The target was a bacterial peptidase S26 domain-containing protein.

Target sequence: MFKVFEVSGYSLYPLLKEAERIFCIKVFSFSSLKPLDIVVFYKEPQGLMIKQIKSIDQEQYFVVGTNADSIDSRDFGTISKNEIKYKLLFKF

Starting minibinder sequence: NEFDRTVAFHARIFHELFKETKRSGLSAEEFASIARRIHAAAGVKDKKMQEVLLEMIDEIAEVYRQ

Backbone model:
């Protein structure tokens, strides 16, 4: 149900810094997600990614990093809820 | 929803406890013991939610040992 991830890269710097460990909960179909939630999702070809929800429209999630170099919804569009695997609860 | 709220509330409490116990030099076992007492005192009646919160405590304690 829970998972610890180690942050890699700078797309959410300084909210999340490289090598920080984060405590996350699995996202279920009944889970409530809102803007500003930080989520872990799978996206080909990049693989497992972590971004912040900027906006939600009809179960489509616009996710962004805080760094200018972030590859996110500005590049690949919205993601669906079933692509979202974990939600951040806190960082250590 | 109630599940999300209960999880978020306890995650905040156990995160603060993690920081306090680590700063005070307490062990992971002492963290887990205090966290379990807080959990019991909260009076969560739903048995599945009780199990979820105990799992949360154990996972945080494991990070503590590292």
């Amino acid at each position: 149900m829970f998972k610890v991830f180690e942050v890699s890269g700078y797309s959410l710097y300084p909210l999340l810094k490289e090598a920080e460990r984060i405590f996350c909960i699995k996202v279920f179909s009944f889970s409530s997600l809102k803007p500003l939630d930080i989520v872990v999702f799978y996206k080909e070809p990049q693989g497992l990614m972590i971004k912040q929800i900027k906006s939600i429209d009809q179960e489509q999630y616009f996710v962004v990093g805080t760094n200018a170099d972030s590859i996110d919804s500005r590049d690949f569009g919205t993601i669906s809820k079933n692509e979202i695997k974990y939600k951040l609860l806190f960082k250590f | 929803n109630e599940f999300d709220r209960t999880v978020a509330f306890h995650a905040r409490i156990f995160h603060e406890l993690f920081k306090e116990t680590k700063r005070s030099g307490l062990s992971a076992e002492e963290f887990a013991s205090i966290a379990r007492r807080i959990h019991a005192a909260a009076g969560v009646k739903d048995k599945k939610m009780q199990e979820v919160l105990l799992e949360m405590i154990d996972e945080i304690a494991e990070v503590y040992r590292q």

All structures and binding effects described here were computed rather than measured, and may be mistaken.

## Trial 1: Position 15

The binder was first changed from H to M at position 15, and its predicted affinity stayed about level with that of the starting design. In helix 1, H15 had rested against target F90 and formed a hydrogen bond to the backbone of target K91. Methionine kept the F90 contact but gave up the bond, which suggested that the bond was dispensable. The starting design remained the reference, the best design so far and the basis for the next swap.

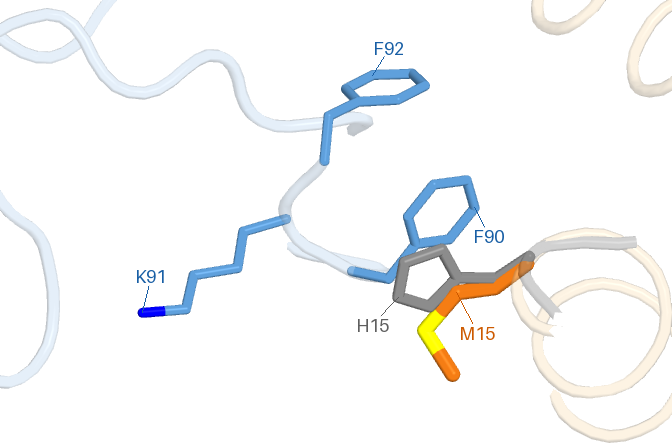
H to M at position 15 beside target F90, K91 and F92, with the old side chain gray, the new one orange and target residues blue. Only one of the repeated predictions is pictured each time, with dashes for its possible hydrogen bonds; some don't hold up in repeat predictions, and the text doesn't count them.

## Trial 2: Position 15 again

The model estimated that H to N at position 15 boosted binding. Like methionine, asparagine stayed against target F90 and lost the bond to target K91, so the contacts did not explain the difference. A small polar side chain may simply have fitted this spot more comfortably. This variant became the reference.

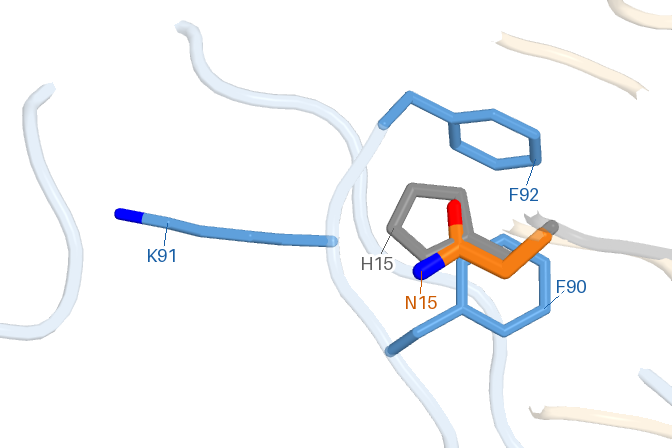
H to N at position 15, with target F90, K91 and F92.

## Trial 3: Positions 4, 37, 55 and 60

With D to E at position 4, R to E at 37, E to D at 55 and I to M at 60 in place, the binder was predicted to bind worse. Binder E4 kept the hydrogen bond to the target S32 backbone, M60 still met target F23 and F90, and position 37 stayed off the interface. The shorter D55, however, no longer bonded to the target M1 backbone. Elsewhere, binder N1 lost its bond to target F30, and binder V7 and A11 parted from target L89. No single swap could be blamed, and the set was dropped.

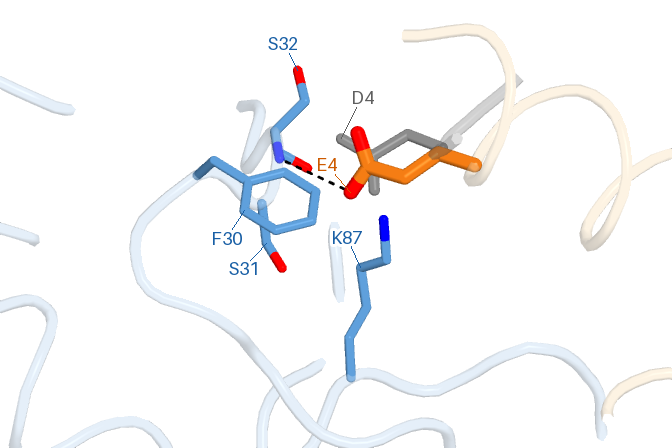
D to E at position 4, with target F30, S31, S32 and K87.

## Trial 4: Position 18

According to the model, F to S at position 18 likely diminished binding. The ring of F18, in binder helix 1, had lain against target F92, whereas serine found no lasting partner. The small hydroxyl side chain presumably left that aromatic surface uncovered, and the reference kept F18.

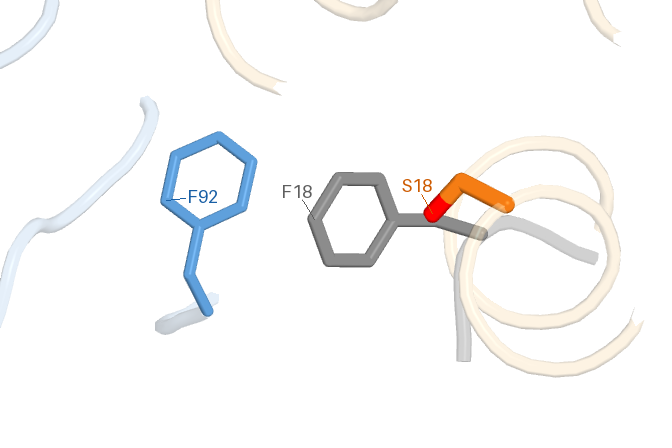
F to S at position 18, with target F92.

## Trial 5: Positions 6 and 26

T to I at position 6 and L to K at 26, when placed in the reference, shifted predicted binding favorably. Neither position engaged the target before or after, so any explanation was indirect. Isoleucine may have suited helix 1 better than threonine, or lysine may have suited its loop better than the oily leucine. Both swaps entered the new reference.

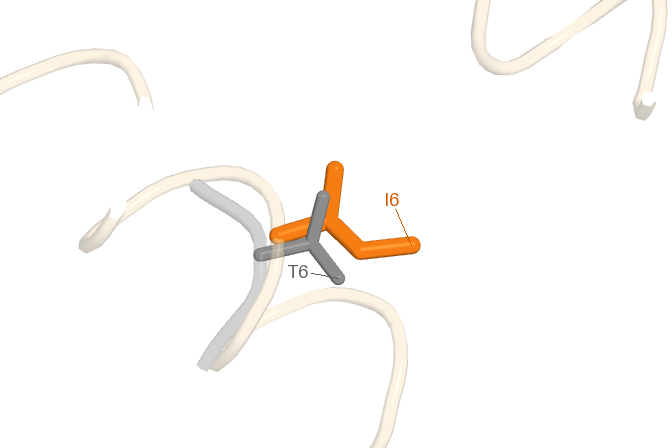
T to I at position 6, with no target residue near enough to draw.

## Trial 6: Positions 1, 4, 56 and 59

For the variant combining N to F at position 1, D to Y at 4, M to L at 56 and E to D at 59, predicted affinity sank far below the reference. Binder N1 and D4 had hydrogen-bonded to the backbone of target F30 and S32, while binder M56 had covered target F2 and F23, and binder E59 had also touched F23. The variant could not be placed reliably, leaving its contacts unknown. Bulky rings may have disrupted the polar attachment to the target loop, although the shorter helix 3 side chains could also have mattered. The swaps were discarded.

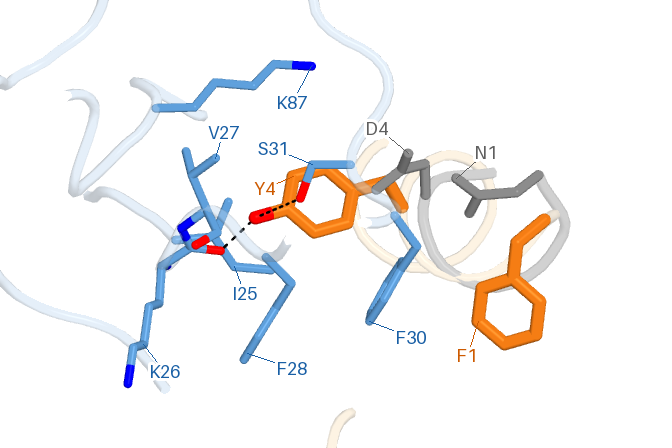
D to Y at position 4 and N to F at 1, with target residues including I25, F28, F30, S31 and K87.

## Trial 7: Positions 4, 7, 16 and 65

This trial combined D to E at position 4, V to I at 7, E to R at 16 and R to Q at 65, which the model estimated left binding essentially unchanged. The longer E4 added a salt bridge to target K87 and further hydrogen bonding to target S32. Binder I7 met target I25 and L89 just as valine had, and positions 16 and 65 lay outside the interface. The extra polar contacts brought no evident net gain, and the reference stood.

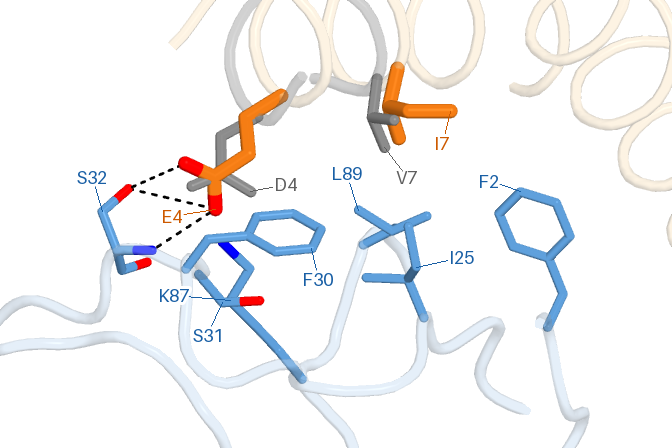
D to E at position 4 and V to I at 7, with target residues including I25, S32, K87 and L89.

## Trial 8: Position 56

With M to V at position 56, the binder was expected to bind far worse. Valine still touched target F2 and F23 from helix 3, but the contacts of helix 1 changed. Binder D4 stopped resting against target S31 and S32, and binder V7 exchanged target L89 for F2. The short, branched valine probably could not fill the space beside the aromatic rings as flexible methionine had, altering how the whole binder sat. M56 was retained.

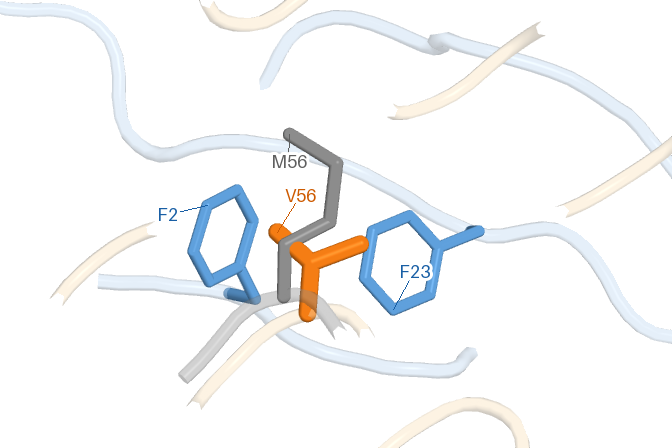
M to V at position 56, with target F2 and F23.

## Trial 9: Position 24

The model indicated that S to E at position 24 likely had no appreciable effect on binding. Neither side chain made lasting contact with the target from this part of helix 1, so the added charge presumably had little to act on. The swap was not adopted.

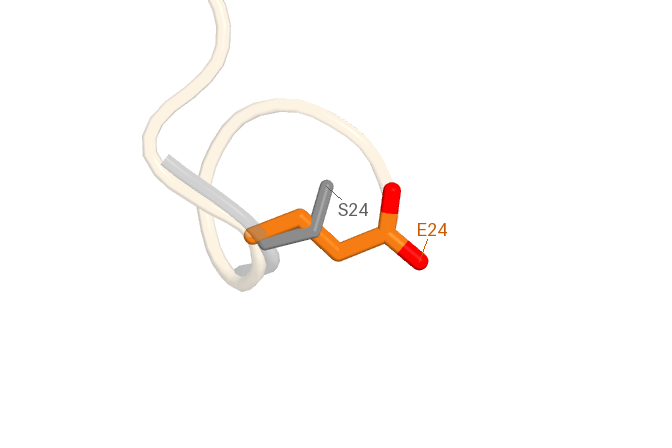
S to E at position 24, with no target residue within drawing range.

## Trial 10: Position 30

Introducing E to D at position 30 left predicted binding about where it had been. The swap shortened a helix 2 side chain while preserving its charge, and neither form engaged the target. The reference was unchanged.

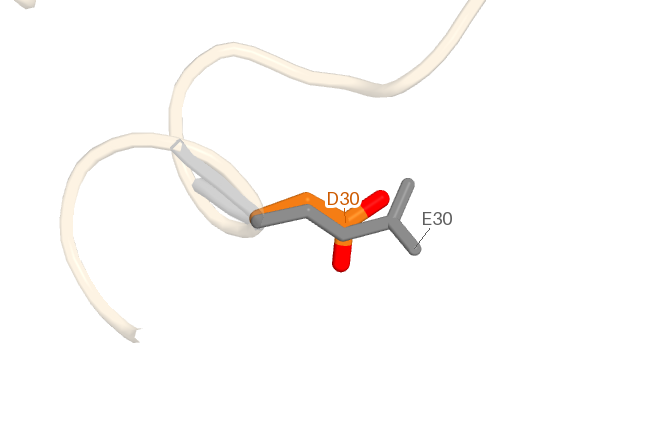
E to D at position 30, with no target residue close enough to show.

## Trial 11: Positions 11 and 18

After A to D at position 11 and F to I at 18, computed affinity fell far below the reference. Binder A11 had been tucked against target L89 and F90, and binder F18 against target F92, but no trustworthy bound arrangement emerged for the variant. Burying a carboxylate against a hydrophobic strand would likely be costly, though that effect could not be separated from the loss of the ring at 18. Neither swap was kept.

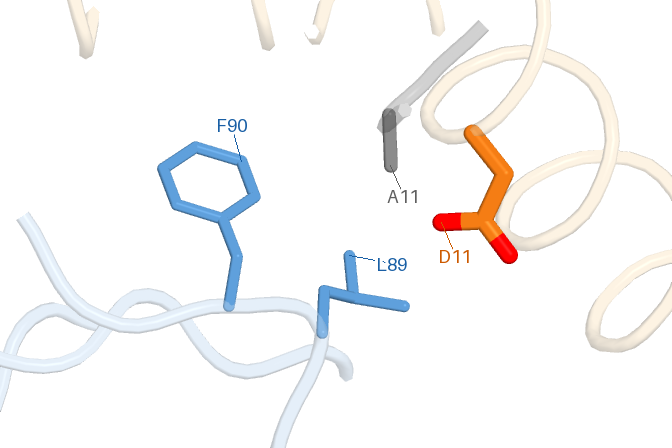
A to D at position 11, overlaid on the earlier design's pose, with target L89 and F90.

## Trial 12: Positions 11, 18, 55 and 60

The swaps were A to Y at position 11, F to Y at 18, E to P at 55 and I to L at 60, and the model estimated that they greatly diminished binding. In the reference, these positions had met target L89, F90 and F92 from helix 1, and target M1, F2, F23 and F90 from helix 3. The variant's placement was too uncertain to assign new contacts. Tyrosine may have overfilled the space at 11, and proline, which lacks a backbone amide hydrogen, may have distorted helix 3. All were set aside.

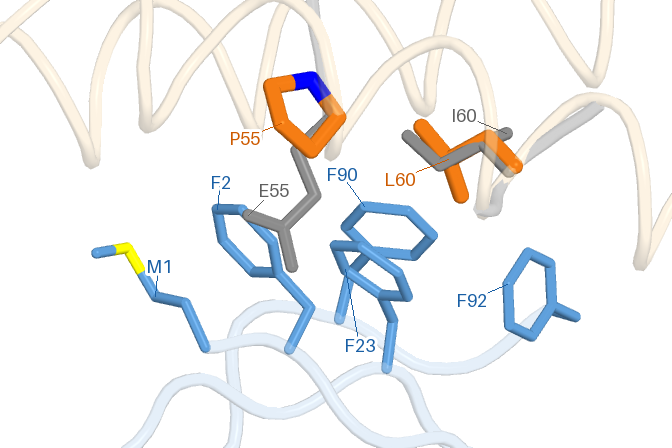
I to L at position 60 and E to P at 55, overlaid on the earlier design's pose, with target M1, F2, F23, F90 and F92.

## Trial 13: Position 4

With only D to E at position 4, the binder was predicted to bind about as well as before. Glutamate preserved aspartate's contacts with target S31 and S32, again adding hydrogen bonding to S32 and a salt bridge to target K87. Competition from water and the cost of ordering a longer side chain may have cancelled the benefit. The reference kept D4.

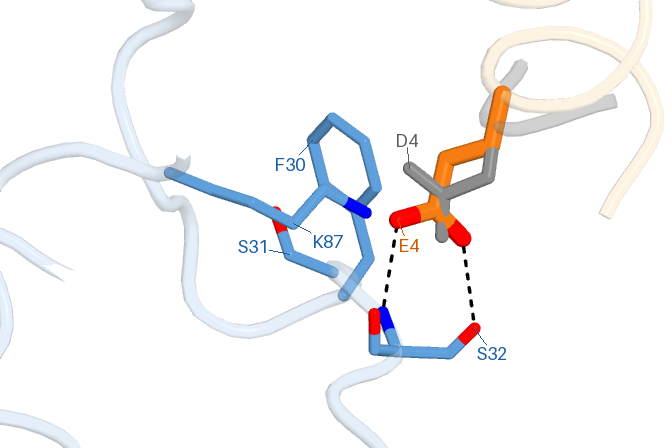
D to E at position 4, shown beside target F30, S31, S32 and K87.

## Trial 14: Positions 15, 56, 59 and 63

By the model's account, N to F at position 15, M to E at 56, E to K at 59 and V to I at 63 likely weakened binding severely. Binder N15 had touched target F90, while the helix 3 residues had spanned target F2, V4, F23 and F92. No dependable complex was obtained for comparison. A charge at 56, facing aromatic rings, was a plausible cause, but the other swaps could not be excluded. The reference stood.

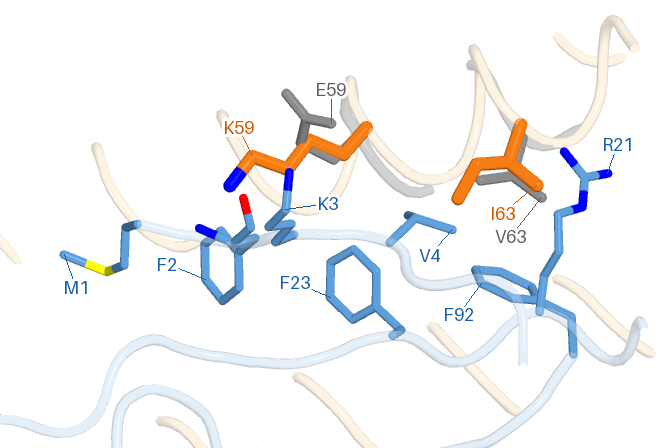
V to I at position 63 and E to K at 59, overlaid on the earlier design's pose, with target residues including F2, V4, F23 and F92.

## Trial 15: Positions 13, 37, 64 and 65

Placing I to E at position 13, R to E at 37, Y to H at 64 and R to K at 65 in the reference moved modelled binding in a favorable direction. None of these residues, old or new, steadily touched the target, and binder F3 lost a contact with target M1, so the interface offered no explanation. A more polar, more negative outer surface may have helped. The swaps were carried forward together as the new reference.

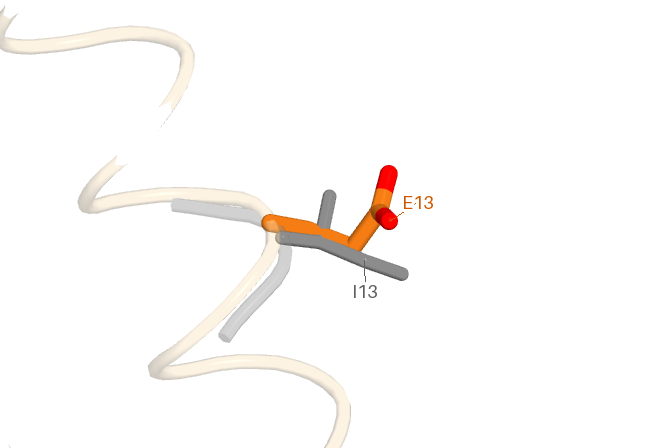
I to E at position 13, with no target residue near enough to appear.

## Trial 16: Positions 55 and 60

The variant with E to D at position 55 and I to M at 60 dropped below the reference in predicted affinity. Binder D55 still touched target F2 but lost the hydrogen bond to the target M1 backbone. Binder M60 kept isoleucine's partners, target F23 and F90, though perhaps with a different fit. Either swap could have been responsible, and the same pair may have accounted for the decline in trial 3. Neither was retained.

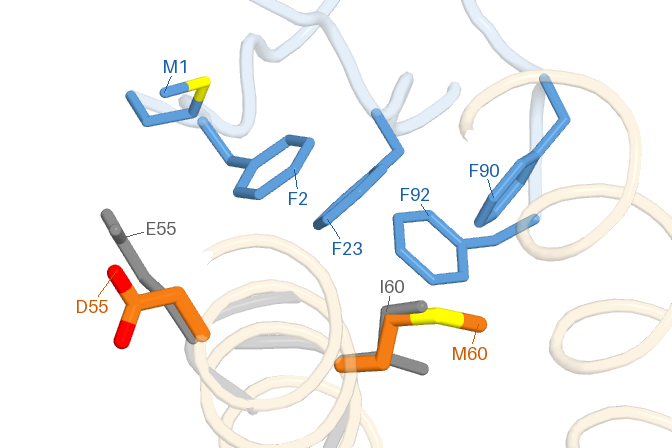
I to M at position 60 and E to D at 55, with target M1, F2, F23, F90 and F92.

## Trial 17: Positions 11, 18, 63 and 66

Carrying A to V at position 11, F to V at 18, V to W at 63 and Q to Y at 66, the binder was expected to bind much more weakly. Binder W63 added target R21 to its partners V4 and F92, binder Y66 leaned on R21 in place of glutamine's hydrogen bond, and binder E59 reached target F2. In helix 1, however, V11 lost target F90, V18 lost target F92 and V7 lost target L89. The gains near the C-terminus apparently could not offset a poorly seated helix 1, and the variant was discarded.

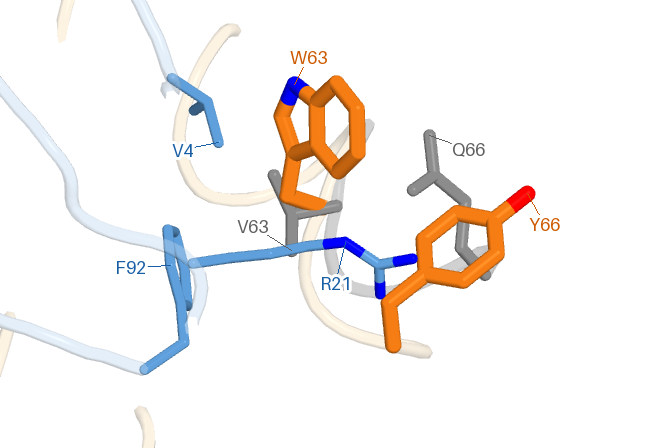
V to W at position 63 and Q to Y at 66, with target V4, R21 and F92.

## Trial 18: Positions 11 and 15

The model suggested that A to L at position 11 and N to F at 15 sharply reduced binding. Leucine reached target F23 as well as L89 and F90, and position 15 switched from target F90 to F92. Binder E55 gained packing against target M1, but binder N1 and D4 lost their bonds to the backbone of target F30 and S32. The added bulk may have levered the start of helix 1 away from that loop. Neither swap was adopted.

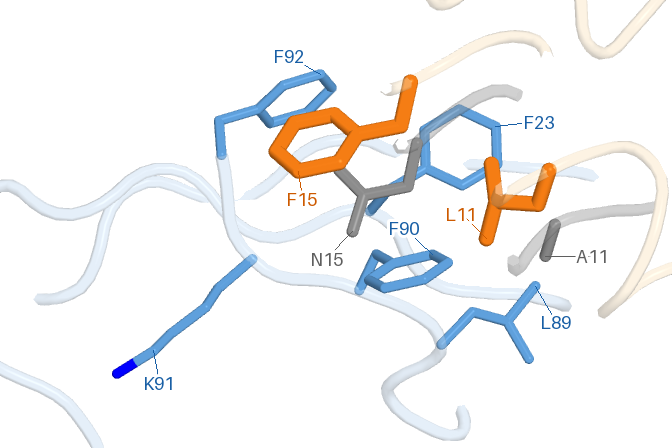
A to L at position 11 and N to F at 15, with target F23, L89, F90, K91 and F92.

## The resulting design and the target's preferences

The best design overall came from trial 15 and was predicted to bind far better than the start. It carried N15 from trial 2, I6 and K26 from trial 5, and E13, E37, H64 and K65 from trial 15. Of these, only N15 touched the target in the confidently modelled complex.

Final sequence: NEFDRIVAFHAREFNELFKETKRSGKSAEEFASIAREIHAAAGVKDKKMQEVLLEMIDEIAEVHKQ

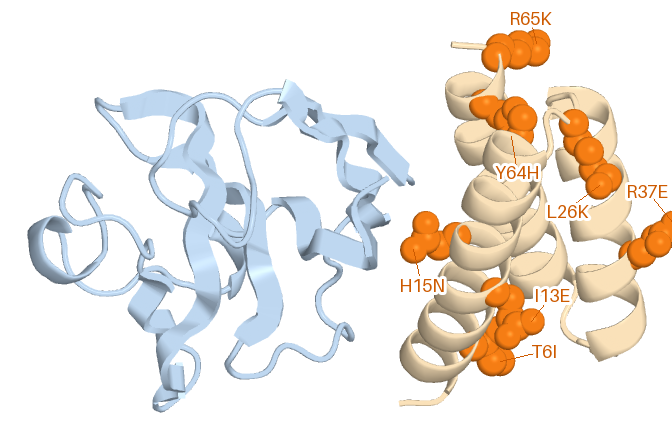
The whole final complex, with the target pale blue, the binder pale orange and side chains that differ from the start as orange spheres.

The predictions favored a binder that covered the target's phenylalanine-rich surface with closely fitting hydrophobic side chains. Binder F3, V7, A11 and F18 supplied these in helix 1, and V52, M56, I60 and V63 in helix 3. Single swaps supported long, flexible methionine over valine at 56, an aromatic ring over serine at 18, and small polar asparagine at 15. Combined swaps pointed less directly to keeping alanine at 11, since every variant with a larger or charged residue there fared far worse, and to keeping E55 with I60.

Around this core, the favored design held the target backbone through polar binder residues N1, D4 and E55, and target R21 through binder Q66. The predictions argued against crowding helix 1, shortening the hydrophobic anchors, or placing charge or proline in the core of the interface. An extra salt bridge brought no predicted benefit, whereas some changes away from the target did, with the existing hydrophobic fit left largely intact.